Engineer: The target is a winged helix-turn-helix transcriptional regulator from Heliorestis, possibly just one domain of it: MIETKQQEDLSFWVELFKVLSDKSRLTILALLMNKPLCVCEIVNYLGMTQPAVSQHLRRLKAVDLVKERKEGQWVVYRAHQEKIACLQQAYGRLFQFGAKEIEKVEMLRPLSTE

The starting binder is a nanobody, numbered sequentially along its chain: QVQLVESGGGLVQSGDSLRLSCTASGRISDLSLVGWYRQAPGKRRELVADILDSGFTNYADSVKGRFTISRDNTKDTVYLQMNSLKPEDTAVYYCNARVFSLEEEYWGKGTQVTVSS

A model of the two together, with the target as the first chain:
């Protein structure tokens, strides 16, 4: 259970970092952290096609960093502020599991130094 | 071209209530999104609450449960009811309006809210 949960947490962080390892997606997220935007505004700002922007937004939504709301013919995007704050705090704890794992590394040392 | 005029700011004590008003020079129902931003000294301007033309509302986490945004189309006015005010709510509050179809954005001049401890 504990080891399985740790592996699942790392898998999520890997996916999160993959999503954030794109300049356009980082830019979109940074803009949305400041105000809600419709897809058309993001398209015009980035100078990209609407399908490309929509794909970026889908990637951000898949890791729960943005929320969308359909408003008539418009889709309004917002940053998921609560999730982002939670992730910022969790990042500070991300590597703490290594304290237990280093003990396993130390137990595997060559016996010639016992 | 839309002008936004804020009113209702002032000096109050912690725990008090205030109601801010933002009156538009045109029909407020023609605006896609109307909301309130605030800026404290030395801090970035931040979104407080907004309301879509559909009536759907959104709030910053720091004000959820204490602030309520509402719209009166007959008076072309958006209100921000601020209850249980805290010193941390001290800021200049700006009305903001967006028209998505025209990609237009309008700002009011702001109204000062000061909450003493």
């Amino acid at each position: 259970m504990i080891e399985t949960k740790q592996q699942e947490d790392l898998s999520f962080w890997v996916e999160l970092f993959k999503v954030l390892s794109d300049k356009s997606r980082l830019t979109i997220l940074a803009l949305l952290m400041n105000k809600p935007l419709c897809v058309c505004e993001i398209v015009n700002y980035l100078g990209m096609t609407q399908p490309a922007v929509s794909q970026h937004l889908r990637r951000l939504k898949a890791v729960d960093l943005v929320k969308e709301r359909k408003e008539g013919q418009w889709v309004v995007y917002r940053a998921h502020q609560e999730k982002i704050a939670c992730l910022q705090q969790a990042y500070g704890r991300l590597f703490q599991f290594g304290a237990k794992e280093i003990e396993k590394v130390e137990m595997l040392r060559p016996l010639s130094t016992e | 071209q839309v002008q936004l005029v804020e009113s209702g700011g002032g000096l109050v004590q912690s725990g008090d209530s205030l109601r801010l008003s933002c009156t538009a020079s045109g029909r407020i129902s023609d605006l896609s999104l109307v909301g309130w931003y605030r800026q404290a000294p030395g801090k970035r301007r931040e979104l407080v609450a907004d309301i879509l033309d559909s009536g759907f509302t959104n709030y910053a986490d720091s004000v959820k449960g204490r602030f309520t945004i509402s719209r009166d189309n007959t008076k072309d006015t958006v209100y921000l009811q601020m209850n249980s005010l805290k010193p941390e709510d001290t800021a200049v509050y700006y009305c903001n309006a967006r028209v998505f179809s025209l990609e237009e954005e309008y700002w009011g001049k702001g109204t000062q809210v000061t909450v003493s401890s």

Analyst: Every structure and binding outcome here is a computational prediction, with no assay behind it.

Engineer: What does S54D/F100I/E103R do to the binder in the first round?

Analyst: It ranks far lower, with no reliable placement on the target. In the starting binder, S54 in CDR2 hydrogen-bonds to target E71. In CDR3, F100 rests against target C38, W74 and V76, and E103 hydrogen-bonds to target N44. Aspartate could be repelled by E71, and isoleucine lacks the broad ring, but the three effects can't be separated. The start remains the baseline.

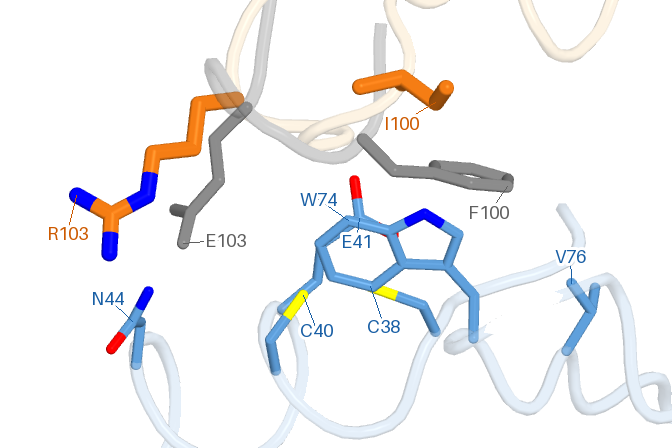
F100I and E103R overlaid on the starting pose near target C38, N44, W74 and V76, with old side chains gray, new ones orange and target residues blue. Dashes in these pictures mark polar contacts in a single prediction; a bond that most other predictions lack is treated as absent in the text.

Engineer: What about R98F, in CDR3?

Analyst: Predicted affinity falls sharply, and the docking becomes uncertain. Although binder R98 lies near the like-charged target K35, it forms a salt bridge with target E41 and a hydrogen bond to the backbone of target P36. Phenylalanine can do neither, which probably explains the loss.

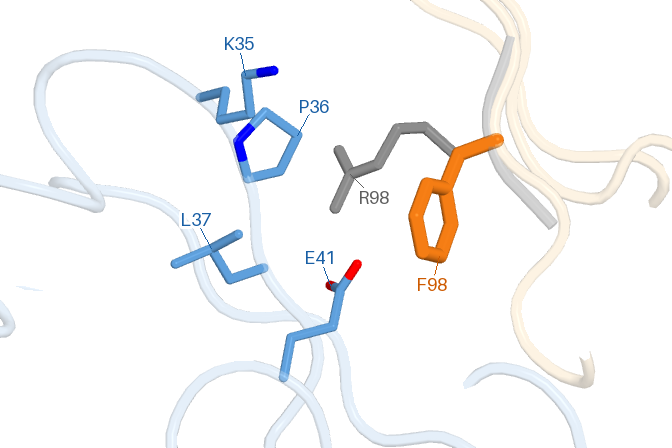
R98F overlaid on the starting pose beside target K35, P36 and E41.

Engineer: And E103L?

Analyst: That mutation is predicted to stabilize the complex and becomes the baseline. The glutamate hydrogen-bonded to target N44, whereas leucine packs against C40, E41 and N44 on that helix. It likely helps by covering more surface and removing a negative charge near E41.

Other contacts rearrange too. Binder L47 replaces L33 against target P36, binder D50 moves its salt bridge from target R78 to R69, and binder L52 settles against R69. Binder S54 loses its backbone hydrogen bond to target E71.

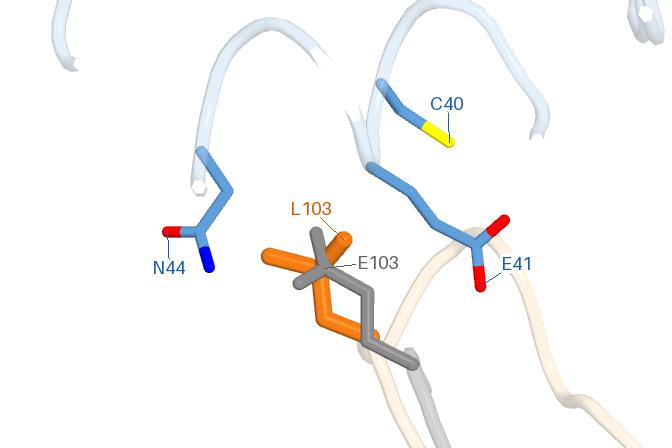
E103L beside target C40, E41 and N44.

Engineer: How does L52F in CDR2 fare?

Analyst: Predicted affinity rises, so it joins the baseline. Where leucine leaned on target R69, phenylalanine lies against E71 and V76, and binder D50 pairs with target R78 again. The wider ring plausibly covers these strands better, outweighing the loss of binder D53's hydrogen bond to target W74 and binder S54's packing on E71.

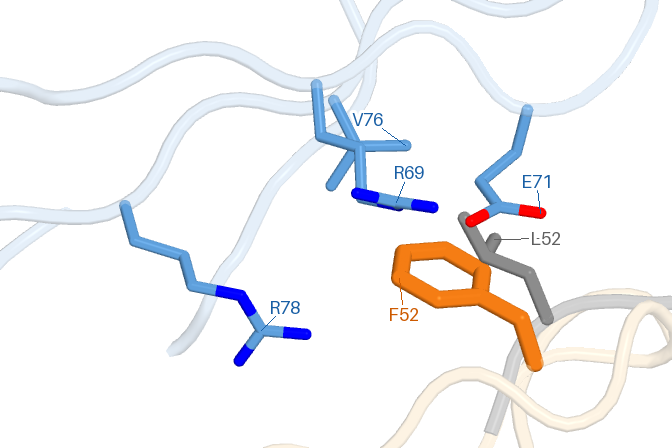
L52F among target R69, E71, V76 and R78.

Engineer: The next round is L33I/N58Q/E105G.

Analyst: It ranks far below the baseline and has no dependable pose. Binder L33 in CDR1 only grazed target P36 and R78, N58 in CDR2 packed against R78, and E105 in CDR3 made a salt bridge with target K35. Glycine erases that charge pair, a plausible cost, though the other mutations may contribute.

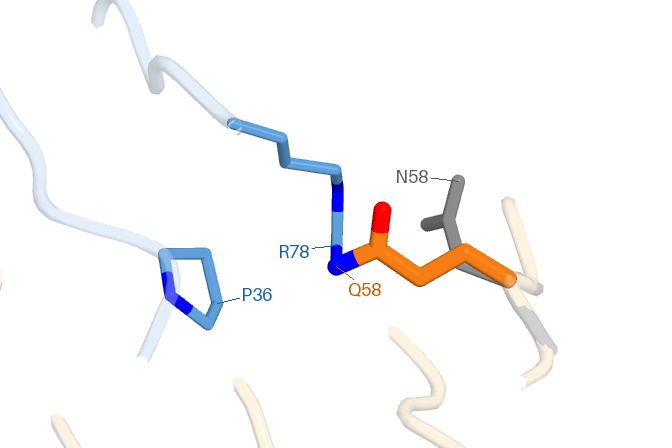
N58Q overlaid on the baseline pose, with target P36 and R78.

Engineer: What happens with S54Q/F56G/N58E, all in CDR2?

Analyst: Predicted affinity is about unchanged, and the baseline stays. Binder Q54 merely brushes target E71 and G72 in place of serine's hydrogen bond, and G56 gives up the ring that rested on target R69. Meanwhile, binder E58 forms salt bridges with both R69 and R78, and binder D50 and F52 also reach R69, while F100 loses contact with target C40. The new charge pairs may offset the losses.

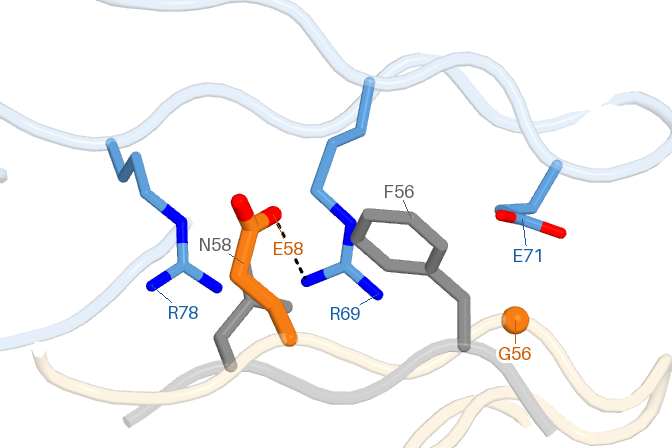
N58E and F56G near target R69, E71 and R78.

Engineer: And E104L in CDR3?

Analyst: It ranks about level with the baseline and isn't kept. Neither side chain makes lasting contact with the target, so a hydrophobic residue seems to have nothing to cover here.

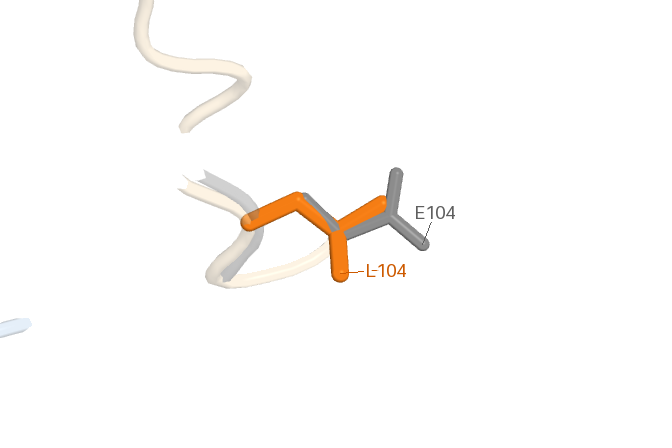
E104L, with no target residue close enough to be drawn.

Engineer: What comes of F52L/L103E/E105Q?

Analyst: The set is predicted to destabilize the complex severely, leaving no trustworthy pose. It removes the binder's ring from target E71 and V76, its leucine from the target helix, and the charge that paired with target K35. The first two mutations simply restore the starting residues, so this is the starting binder with E105Q. Since the start does dock, that suggests the charge at 105 matters.

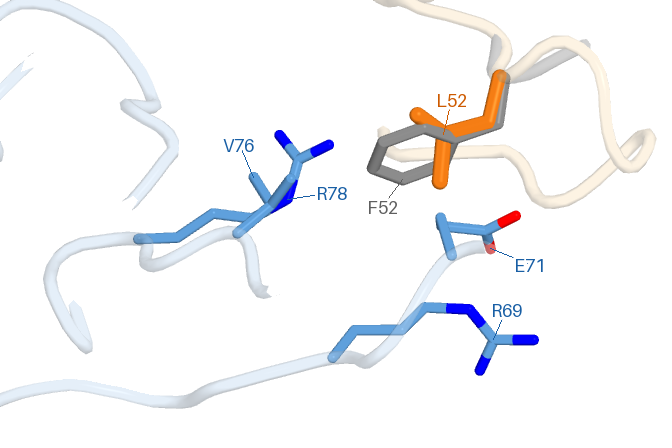
F52L overlaid on the baseline pose near target R69, E71, V76 and R78.

Engineer: How about L33M/F52K/F56W?

Analyst: Predicted affinity drops steeply, with no clear docking position. Binder L33 had little contact to lose, but F52 covered target E71 and V76, and F56 lay against target R69. Lysine brings positive charge near the target's arginines, and tryptophan may be too bulky. No single mutation can be blamed.

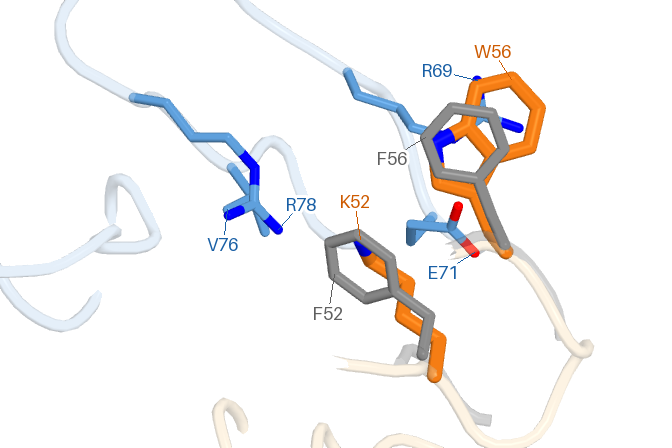
F52K and F56W overlaid on the baseline pose near target R69, E71, V76 and R78.

Engineer: What does D53S/G55D/S101K do?

Analyst: It ranks higher, and all three mutations enter the baseline. Binder positions 53 and 55 in CDR2 make no sustained target contact before or after. In CDR3, K101 packs against target W74 as serine did, while binder F100 loses contact with target C40. Lysine's long chain may suit the tryptophan ring, but the contacts don't explain the gain or single out a mutation.

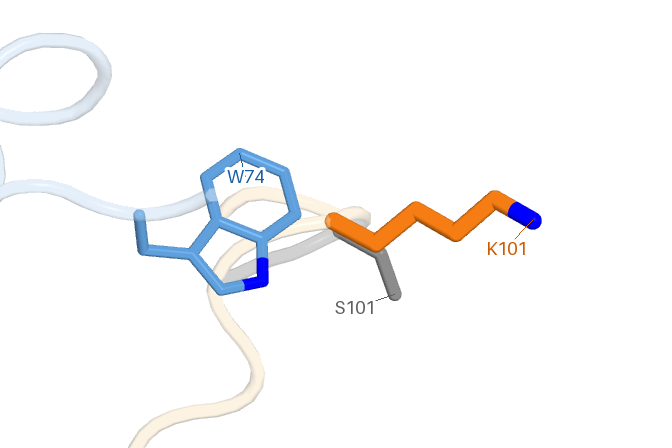
S101K beside target W74.

Engineer: And L33T/N58Y/L103F?

Analyst: This variant ranks much lower and can't be placed with confidence. Binder L33 was marginal, N58 sat against target R78, and L103 fitted against target C40, E41 and N44. Either new ring could crowd its site, though that is conjecture.

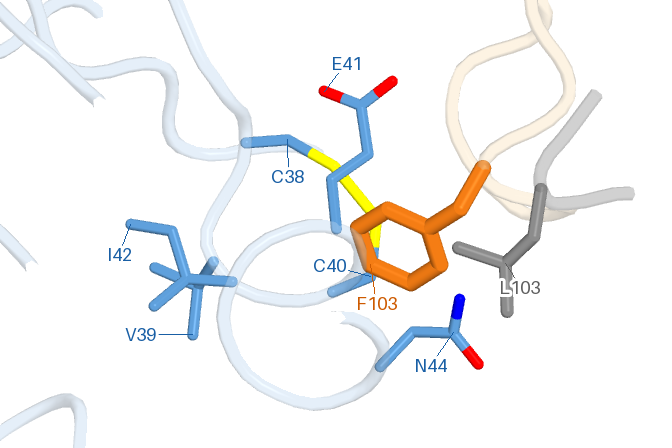
L103F overlaid on the baseline pose near target C40, E41 and N44.

Engineer: What about F52S alone?

Analyst: Predicted affinity falls a long way. The binder's serine still packs against target E71 and even hydrogen-bonds to it, but the V76 contact disappears and the pose shifts. With phenylalanine also outranking leucine, this suggests that broad nonpolar coverage is worth more here than an added hydrogen bond.

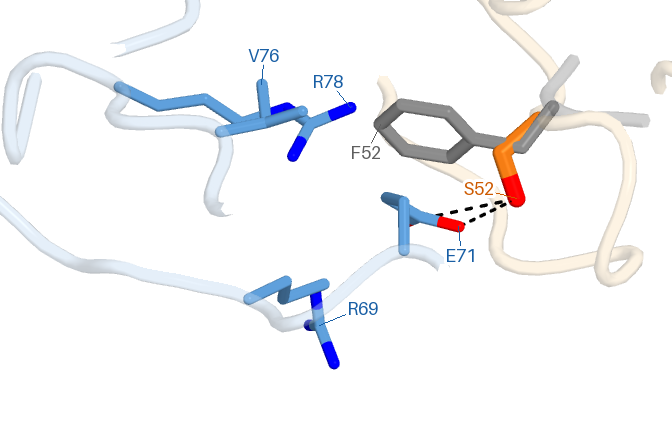
F52S among target R69, E71, V76 and R78.

Engineer: How does F56R compare?

Analyst: It is predicted to destabilize the complex greatly, and no convincing pose emerges. Binder F56 rested on target R69, so arginine would put like charges together. Glycine was tolerated here alongside S54Q/N58E, so repulsion may matter more than the missing ring.

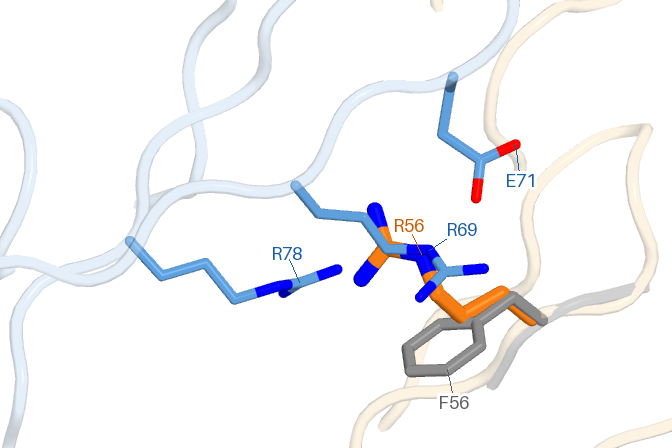
F56R overlaid on the baseline pose near target R69, E71 and R78.

Engineer: And S54G?

Analyst: It ranks far lower, with the binder's placement uncertain. Glycine removes the hydroxyl that hydrogen-bonded to target E71. Yet the S54Q/F56G/N58E variant lost that bond and held its rank, so either its other contacts compensated or glycine also loosens CDR2.

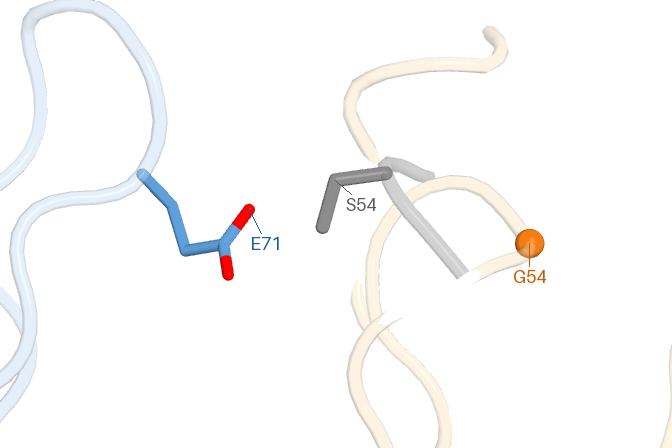
S54G overlaid on the baseline pose beside target E71.

Engineer: What does F100I do by itself?

Analyst: Predicted affinity plunges, and the model finds no reliable pose. Binder F100 nestles among target C38, E41, W74 and V76. Isoleucine is hydrophobic too, but it is shorter and branched, and probably can't span that patch as a flat ring does.

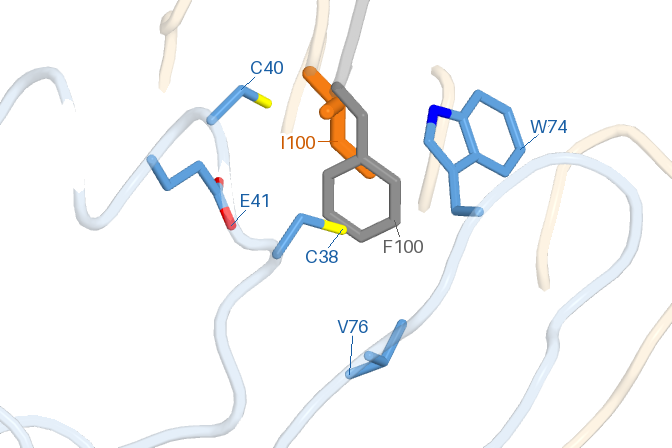
F100I overlaid on the baseline pose among target C38, E41, W74 and V76.

Engineer: And F52R/L103P/E105D?

Analyst: The combination ranks far lower, without a dependable pose, so the baseline stands. Arginine replaces the binder's ring on target E71 and V76, close to the target's own arginines. Proline constrains CDR3 where leucine met the target helix, and aspartate has less reach toward target K35. Any of these could contribute.

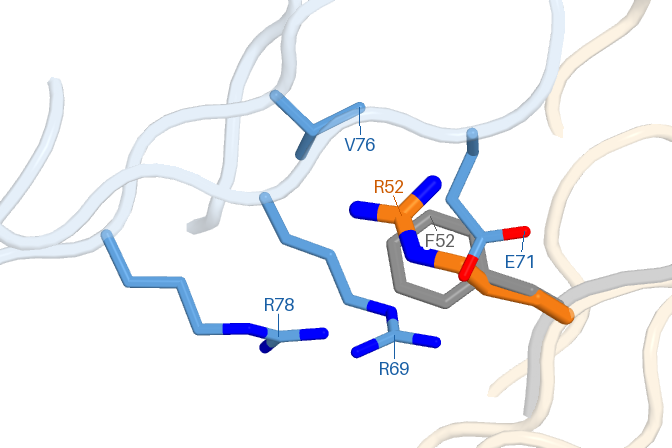
F52R overlaid on the baseline pose near target R69, E71, V76 and R78.

Engineer: Which design comes out best overall?

Analyst: The one carrying L52F/D53S/G55D/S101K/E103L ranks far above the start, and its interface is predicted with confidence.

Its sequence is: QVQLVESGGGLVQSGDSLRLSCTASGRISDLSLVGWYRQAPGKRRELVADIFSSDFTNYADSVKGRFTISRDNTKDTVYLQMNSLKPEDTAVYYCNARVFKLLEEYWGKGTQVTVSS

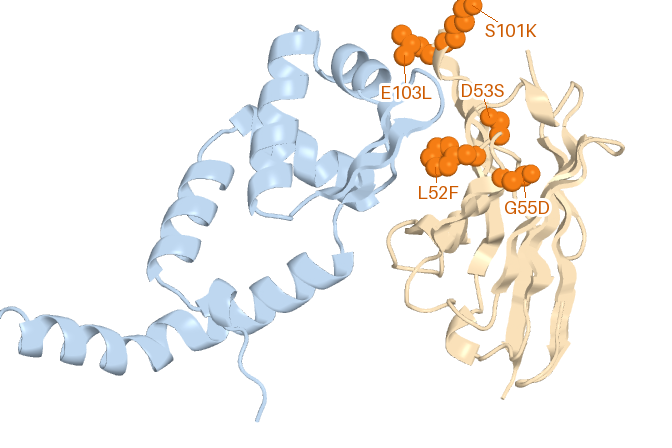
The final complex, with the target pale blue, the binder pale orange and side chains that differ from the start as orange spheres.

Engineer: So what does this target want from a binder?

Analyst: The predictions favor well-fitted nonpolar side chains flanked by matched charges. That means phenylalanine at binder 100 against target C38, W74 and V76, phenylalanine at 52 over target E71 and V76, and leucine at 103 against the target's C40, E41 and N44. Binder R98 pairs with target E41 and hydrogen-bonds to the P36 backbone, while binder E105 and D50 pair with target K35 and R78, respectively.

In support, binder S54 hydrogen-bonds to target E71, and binder Y37, F56, N58 and K101 pack against target K35, R69, R78 and W74, in that order. The evidence for lysine at 101 comes only from a combined change.

The predictions disfavor smaller side chains at binder 52 or 100, a positive charge at 56, glycine at 54, and giving up R98 or, less directly, the charge at 105. A hydrophobic residue away from the target, as at 104, brings no predicted gain.